# Mutations in a nanobody against a Chloroflexota cyclic nucleotide-binding protein

The nanobody covers a patch of loops, helices and strand on a cyclic nucleotide-binding protein from Chloroflexota. Much of this surface comes from a hydrophobic loop and the leucine-rich helix that follows it, with glutamate, glutamine and arginine side chains among the nonpolar ones.

Target sequence: MTAQKKTAYISLQHVTKNFPLTSGVFTALDDVNIAFRSSEFTCVVGRSGSGKSTLMNMITGIDKPTAGKIVVAGNPIQDFTENERAHWRGKNLGIVFQFYQLIPVLSLLENVMLPMQLLGETDLPKIEQKALRLLAAVNLKDQAHQRPERVSGGQQQCAAIARALANDPPILIADEPTGNLGSDDAAMVLDIFVNLVKEGKTVIMVTHDNDLAKQADRIIHLSDGKVVGDSNHSHQKAAKKTRKTSHEK

Starting nanobody: QVQLVESGGGVVQPGRSLRLSCAASGFTSGPLAIGWYRQAPGKQRELVASINIPADTTNYADSVKGRFTISRDNSKNTMYLQMNSLKPEDTAVYYCATDENVYGRFANYWGQGTQVTVSS

Computed backbone of the complex, before any changes:
Amino acid sequence: MTAQKKTAYISLQHVTKNFPLTSGVFTALDDVNIAFRSSEFTCVVGRSGSGKSTLMNMITGIDKPTAGKIVVAGNPIQDFTENERAHWRGKNLGIVFQFYQLIPVLSLLENVMLPMQLLGETDLPKIEQKALRLLAAVNLKDQAHQRPERVSGGQQQCAAIARALANDPPILIADEPTGNLGSDDAAMVLDIFVNLVKEGKTVIMVTHDNDLAKQADRIIHLSDGKVVGDSNHSHQKAAKKTRKTSHEK
Amino acid sequence: QVQLVESGGGVVQPGRSLRLSCAASGFTSGPLAIGWYRQAPGKQRELVASINIPADTTNYADSVKGRFTISRDNSKNTMYLQMNSLKPEDTAVYYCATDENVYGRFANYWGQGTQVTVSS
Repeated sequence: MTAQKKTAYISLQHVTKNFPLTSGVFTALDDVNIAFRSSEFTCVVGRSGSGKSTLMNMITGIDKPTAGKIVVAGNPIQDFTENERAHWRGKNLGIVFQFYQLIPVLSLLENVMLPMQLLGETDLPKIEQKALRLLAAVNLKDQAHQRPERVSGGQQQCAAIARALANDPPILIADEPTGNLGSDDAAMVLDIFVNLVKEGKTVIMVTHDNDLAKQADRIIHLSDGKVVGDSNHSHQKAAKKTRKTSHEK
Repeated sequence: QVQLVESGGGVVQPGRSLRLSCAASGFTSGPLAIGWYRQAPGKQRELVASINIPADTTNYADSVKGRFTISRDNSKNTMYLQMNSLKPEDTAVYYCATDENVYGRFANYWGQGTQVTVSS
């Protein structure tokens, strides 16, 4: 319990990411140093072009850094082969995207089953029952057999969260998960994230919305590929200010 | 990057048959689902037939059940739509579509479309 809170669970050490251009190099991340704690809700806040999505691709192993090290749950993921990274990602990460990325020809139930099948589980009745329980937990039991186009954007995001949880990953990573949602649906998604952290999961959310960031335990500010703020250095008295705001309004 | 090339469209009389083909290439990890959509002028695009590859199941729109058959040749990465007993209301541009998981991103891919016209 105490060791989990003080251990760097996800560590980016001197991470730089460059992309070649016709006439030069675009630096998307510039010497980024972040240590995420386990069982904590961390929000990375930045404007469009700040490097938020590139940062998420570094943590998930979807893309490789140009320089630096990335250690996730004790694994130096930059050293994995592509196959090792894909298997590790399927077991250890749940990923939620702004635009849901549900497979349109599949039902919500089939979408939620898919990560378990990709990890090698072949017992279809077992997978189906687990996927139904996950959909029920986000109030989508009655929509399980609908295709994504037949349900609302908020319902699609809840299905994407259920899919992200399919392999019981310790880490959930979300890229603008409420960006296409109205305020009621956004609040519901954030409540799901808060509850997952209470259950021991590690949640990282990237967003441009500073008001959403206030619900996180820790806020990291990203600008022009650099970390420019980190509430993790705040004293415990800063938590009093955050609690006072949420409690009275 | 995945590329999809449809073929087999054309102009046919009602009651006749056509077989559409969709040749796919460029998969990293292989397809997860494949489907045929169609879009008639002024109408919304609709799913006609699909295969869920991991579950090995097929699905059809009610308007084509019993007349259309989706199939797949795994060795050639080719998907087919056999369209029998064609009706004027089947007139549309037909698109093949697929998805794959590329390192945690589910990416959707579409063909350019092939015209099917059913008219006397």

Every structure and outcome here is computed, and none rests on a binding measurement. Numbering runs sequentially along each chain and follows no antibody scheme. Each variant is built on and compared with the template, the best design up to that point.

## N52F

N52F is predicted to bind far more weakly. The binder's N52, in CDR2, rests against target L106 and hydrogen-bonds to target E110. Phenylalanine cannot make that bond and needs more room, which may be why the variant has no reliable modelled pose.

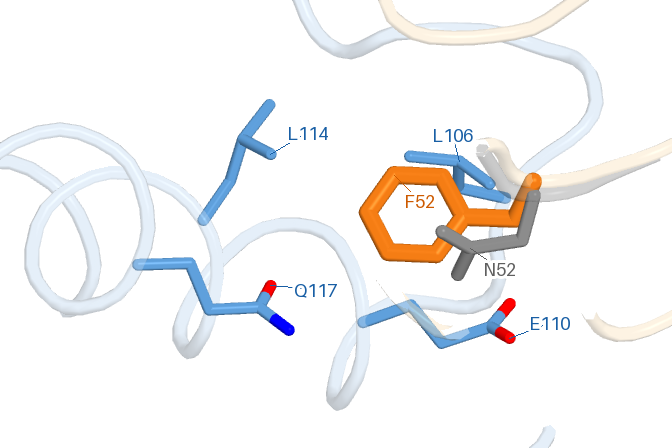
N52F overlaid on the template's pose, with the old side chain gray, the new one orange and target L106, E110, L114 and Q117 blue. Throughout, dashed lines are the polar contacts of just the one model drawn; some don't hold up in repeat predictions, and the text doesn't count them.

## N52F+Y103D

Together, N52F+Y103D are predicted to diminish binding sharply. The binder's Y103, in CDR3, lies against target I62, E82 and R89. Aspartate removes the ring and could repel E82, but the complex is uncertain, and N52F alone already brings a large loss.

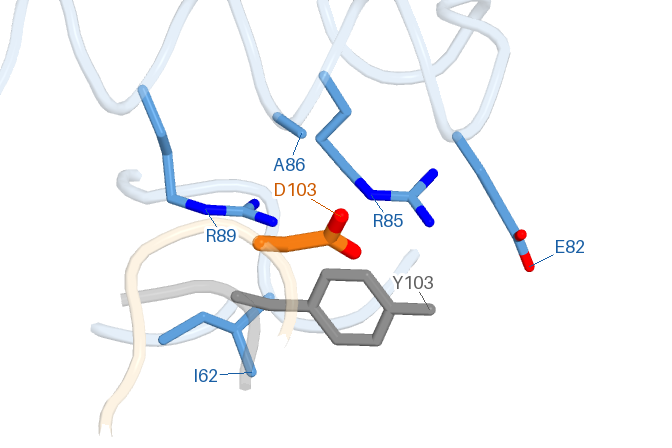
Y103D shown with target I62, E82, R85, A86 and R89.

## N52I+N101D

The N52I+N101D variant is predicted to bind much worse. Isoleucine also gives up the hydrogen bond to target E110, while aspartate adds a charge where the binder's N101 grazes target L118. Either could be costly, and no dependable structure emerges to tell them apart.

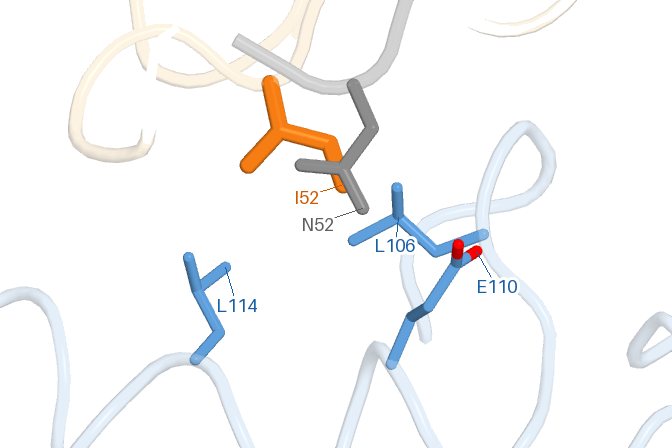
N52I beside target L106, E110 and L114.

## A55K+F106M

Binding is predicted to be far weaker with A55K+F106M. In the template, A55 of CDR2 only brushes target Q117, whereas F106 of CDR3 sits among target I103, L114 and R163. Flexible methionine may fill that space less well than a ring, though the lysine could also be responsible and the new contacts are unresolved.

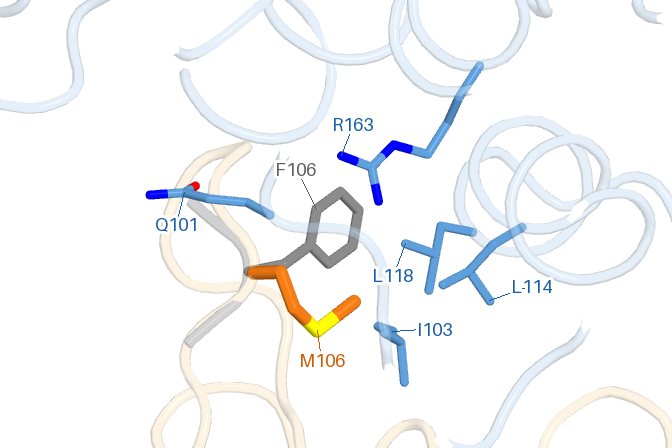
F106M overlaid on the template's pose, among target Q101, I103, L114, L118 and R163.

## Y103N+F106I

Y103N+F106I is predicted to diminish binding greatly. CDR3 loses the ring that meets target I62, E82 and R89 as well as the ring that meets target I103, L114 and R163. The nanobody can no longer be placed with confidence, perhaps because the smaller side chains cover too little of these surfaces.

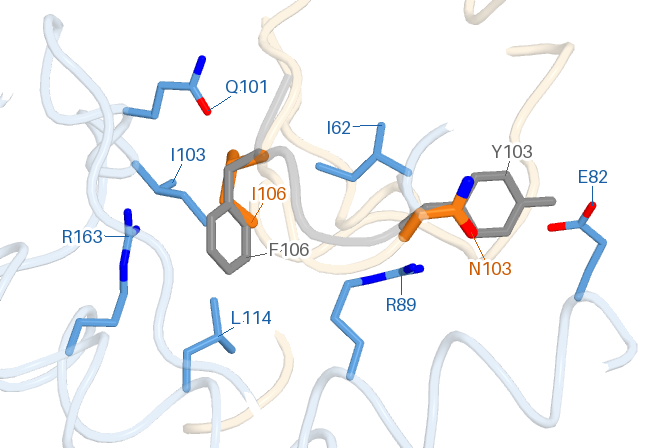
Y103N+F106I overlaid on the template's pose, with target I62, E82, R89, I103, L114 and R163.

## N52R+Y103W

With N52R+Y103W, the nanobody is predicted to bind far worse. Arginine could in principle pair with target E110, and tryptophan keeps an aromatic face for target I62, E82 and R89. Both are larger than the residues they replace, so crowding is a possible cause, but there is no trustworthy pose to confirm it.

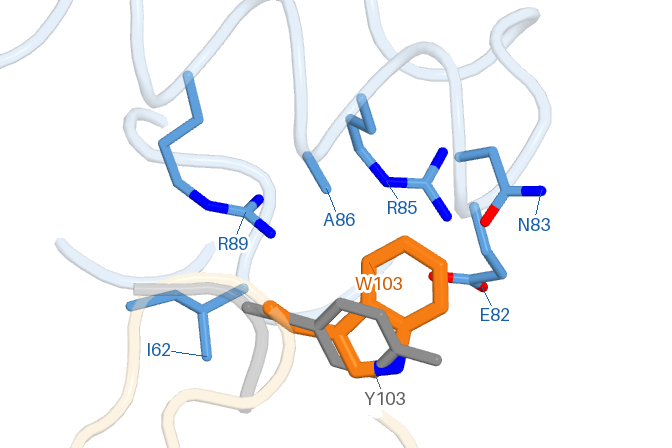
Y103W overlaid on the template's pose, near target I62, E82, R85 and R89.

## A55L+F106Y

A55L+F106Y is predicted to boost binding greatly and becomes the template. Where the binder's A55 hardly reached target Q117, L55 lies against target M113, Q117 and L124. The binder's Y106 keeps target I103 and R163 and exchanges L114 for Q101. Leucine adds nonpolar surface, while tyrosine retains the ring and adds a hydroxyl that may suit its polar neighbours. This variant alone cannot divide the credit.

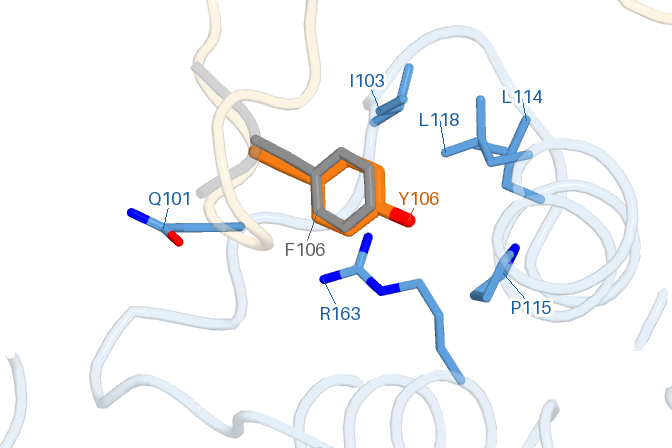
F106Y among target Q101, I103, L114, L118 and R163.

## N52H+N108L

Much weaker binding is predicted for N52H+N108L. The template's N52 meets target L106 and E110, and its N108, in CDR3, touches target P104. Histidine can donate a hydrogen bond, but its ring may not reproduce asparagine's geometry. The modelled complex is unreliable, and leucine's share of the loss is unknown.

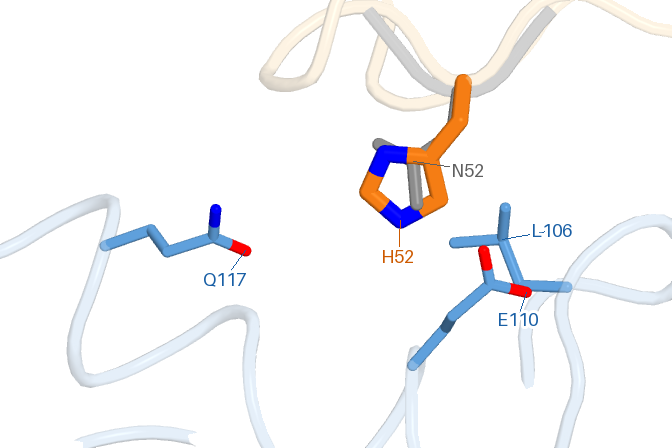
N52H overlaid on the template's pose, with target L106, E110 and Q117.

## P54N

On its own, P54N is predicted to diminish binding severely. The binder's P54, in CDR2, leans on target L114 and Q117, while the asparagine variant finds no convincing placement. A polar amide may be a poor match for this partly hydrophobic helix face.

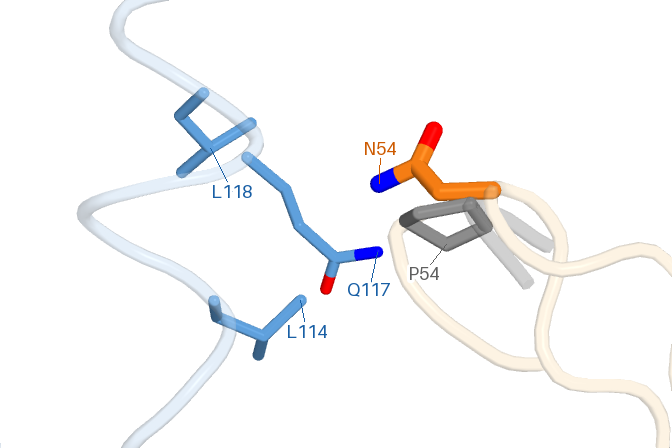
P54N overlaid on the template's pose, facing target L114, Q117 and L118.

## G35M+Y106Q

G35M+Y106Q is predicted to bind far more weakly. Methionine adds bulk where the binder's G35, in CDR1, just reaches target V105, and glutamine removes the ring set against target Q101, I103 and R163. With the pose in doubt, crowding and lost packing are both plausible.

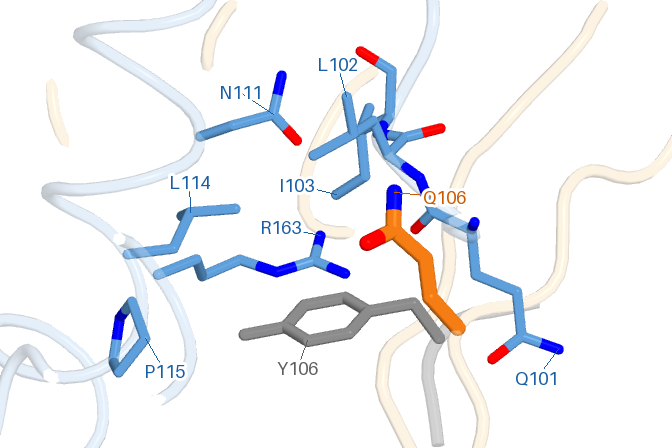
Y106Q overlaid on the template's pose, among target Q101, I103, L114 and R163.

## P54L

P54L is predicted to bind more tightly and joins A55L+F106Y in the template. Its contacts shift along the target helix, from L114 and Q117 to Q117 and L118. Leucine and asparagine are similar in size and both release proline's backbone constraint, so their opposite outcomes suggest that nonpolar character is what counts here.

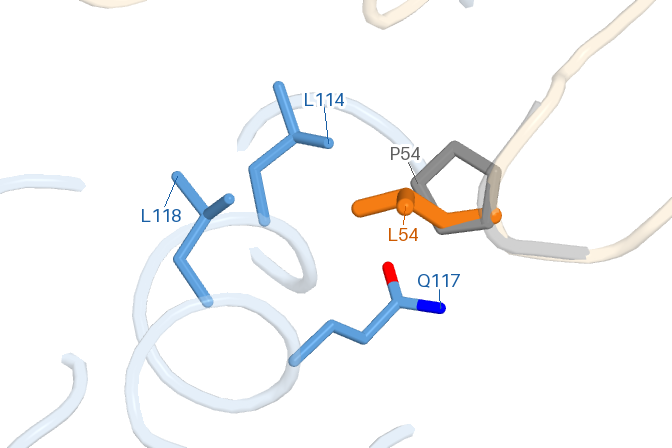
P54L beside target L114, Q117 and L118.

## L32R

The L32R mutation is predicted to diminish binding drastically. The binder's L32, in CDR1, contacts target I103 and L118. Arginine would bring a long, charged side chain into this greasy spot, a likely reason that no well-defined complex results.

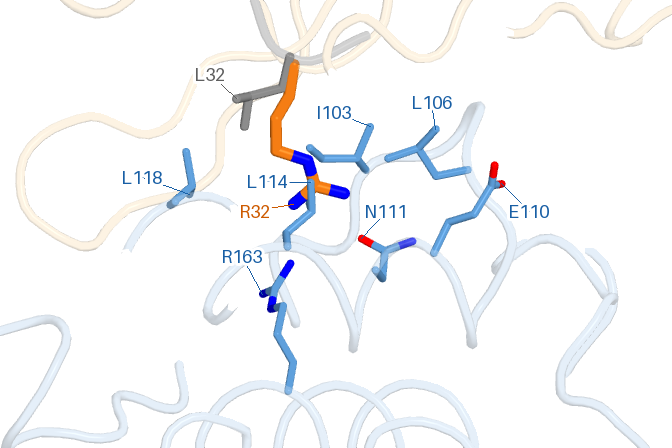
L32R overlaid on the template's pose, with target I103, E110, L114, L118 and R163.

## N52F on the P54L+A55L+F106Y template

In this background, N52F is again predicted to bind far worse. The binder's N52 still touches target L106 and bonds to target E110, and phenylalanine again leaves the pose uncertain. The nearby leucines in CDR2 apparently cannot compensate.

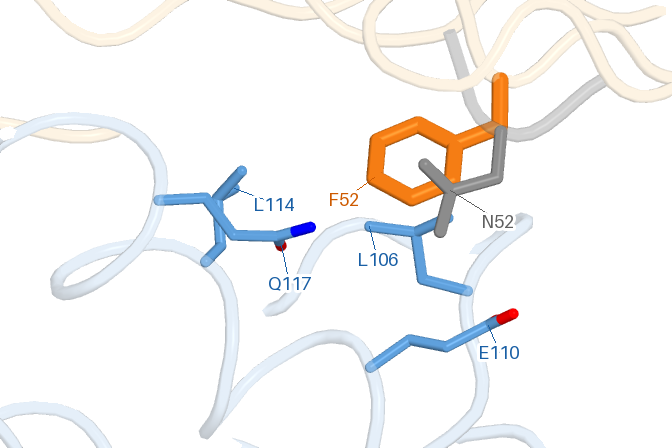
N52F with target L106, E110, L114 and Q117.

## L55A

L55A is predicted to leave binding about the same, and the template keeps L55. Leucine's packing against target M113 and L124 gives way to faint contact with target Q117 and L124, while the binder's framework Y37 gains a hydrogen bond to the backbone of target P104. The result points to F106Y as the main source of the earlier paired gain, although the binder's L54 or the new bond could mask a contribution from L55.

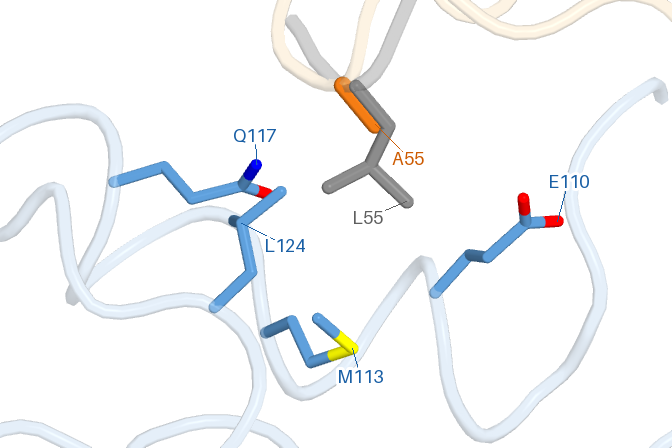
L55A near target E110, M113, Q117 and L124.

## D99A

Better binding is predicted for D99A, which is carried into the template. This CDR3 position touches target I103 both before and after, and the binder's Y106 gains contact with target L118. Alanine probably avoids the cost of stripping water from a carboxylate beside a hydrophobic loop.

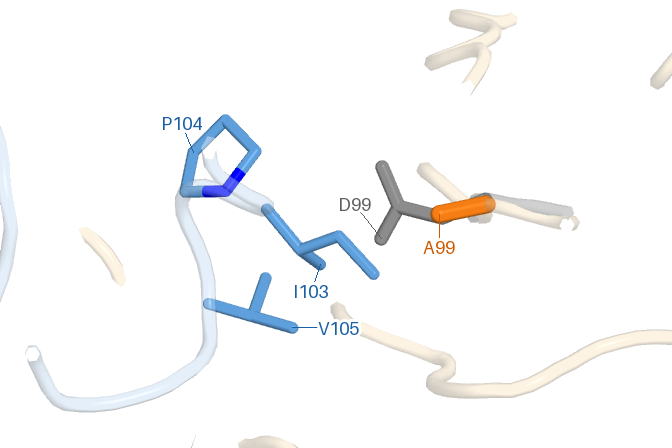
D99A beside target I103, P104 and V105.

## Y103F

Predicted binding is essentially unchanged by Y103F, so the template retains tyrosine. Phenylalanine loses contact with target I62 but still lies against target E82 and R89, and the backbone hydrogen bond to R89 persists. The hydroxyl therefore seems dispensable.

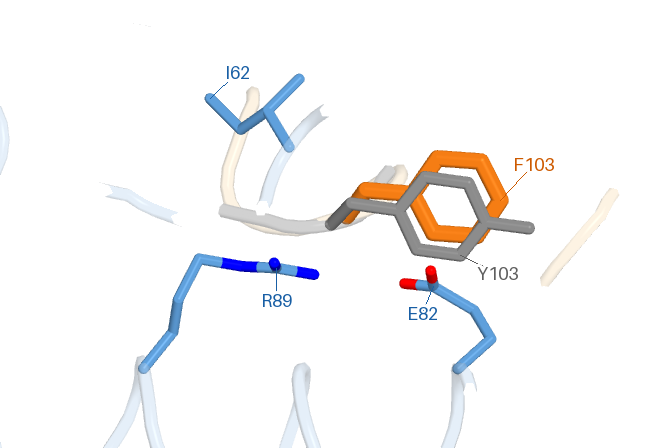
Y103F with target I62, E82 and R89.

## L32Y

L32Y is predicted to bind much more weakly and is not kept. The side chain leaves target I103 for target L114 and L118. Elsewhere, the binder's L47 loses target V105 and its Y106 loses target L118. The larger ring appears to disturb the surrounding fit, and together with L32R it suggests a site suited to a modest aliphatic residue.

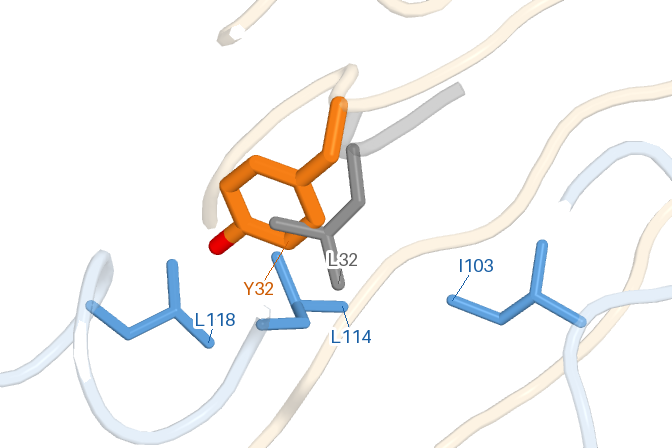
L32Y among target I103, L114 and L118.

## P54L+A55L+D99A+F106Y

The best design overall carries P54L+A55L+D99A+F106Y. It is predicted to bind far more tightly than the starting nanobody, and its interface is modelled with confidence.

Final nanobody: QVQLVESGGGVVQPGRSLRLSCAASGFTSGPLAIGWYRQAPGKQRELVASINILLDTTNYADSVKGRFTISRDNSKNTMYLQMNSLKPEDTAVYYCATAENVYGRYANYWGQGTQVTVSS

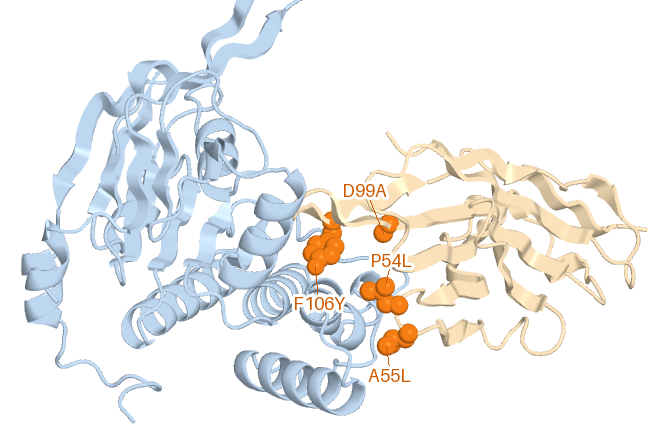
The whole final complex, with the target pale blue, the binder pale orange and the side chains that differ from the start as orange spheres.

## What this target wants from a binder

The predictions favor nonpolar side chains of fitting size over the target's hydrophobic loop and helix. In the binder, that means leucine at 32 and alanine at 99 against target I103, and leucine at 54 against target Q117 and L118. The binder's framework Y37 and L47 cover target V105, though no variant tests them.

Polar groups are favored at particular sites. Binder position 52 does best as asparagine, hydrogen-bonded to target E110, although only phenylalanine is tried there in isolation. Tyrosine appears preferred at binder position 106, between target Q101, L114, L118 and R163, with the caution that every change there comes paired with another. Binder position 103 accepts tyrosine or phenylalanine, and 55 accepts leucine or alanine.

The predictions argue against giving the binder bulky or charged residues at 32, larger replacements at 52, a polar amide at 54 or a carboxylate at 99. Less directly, they also disfavor removing the aromatic rings at 103 and 106.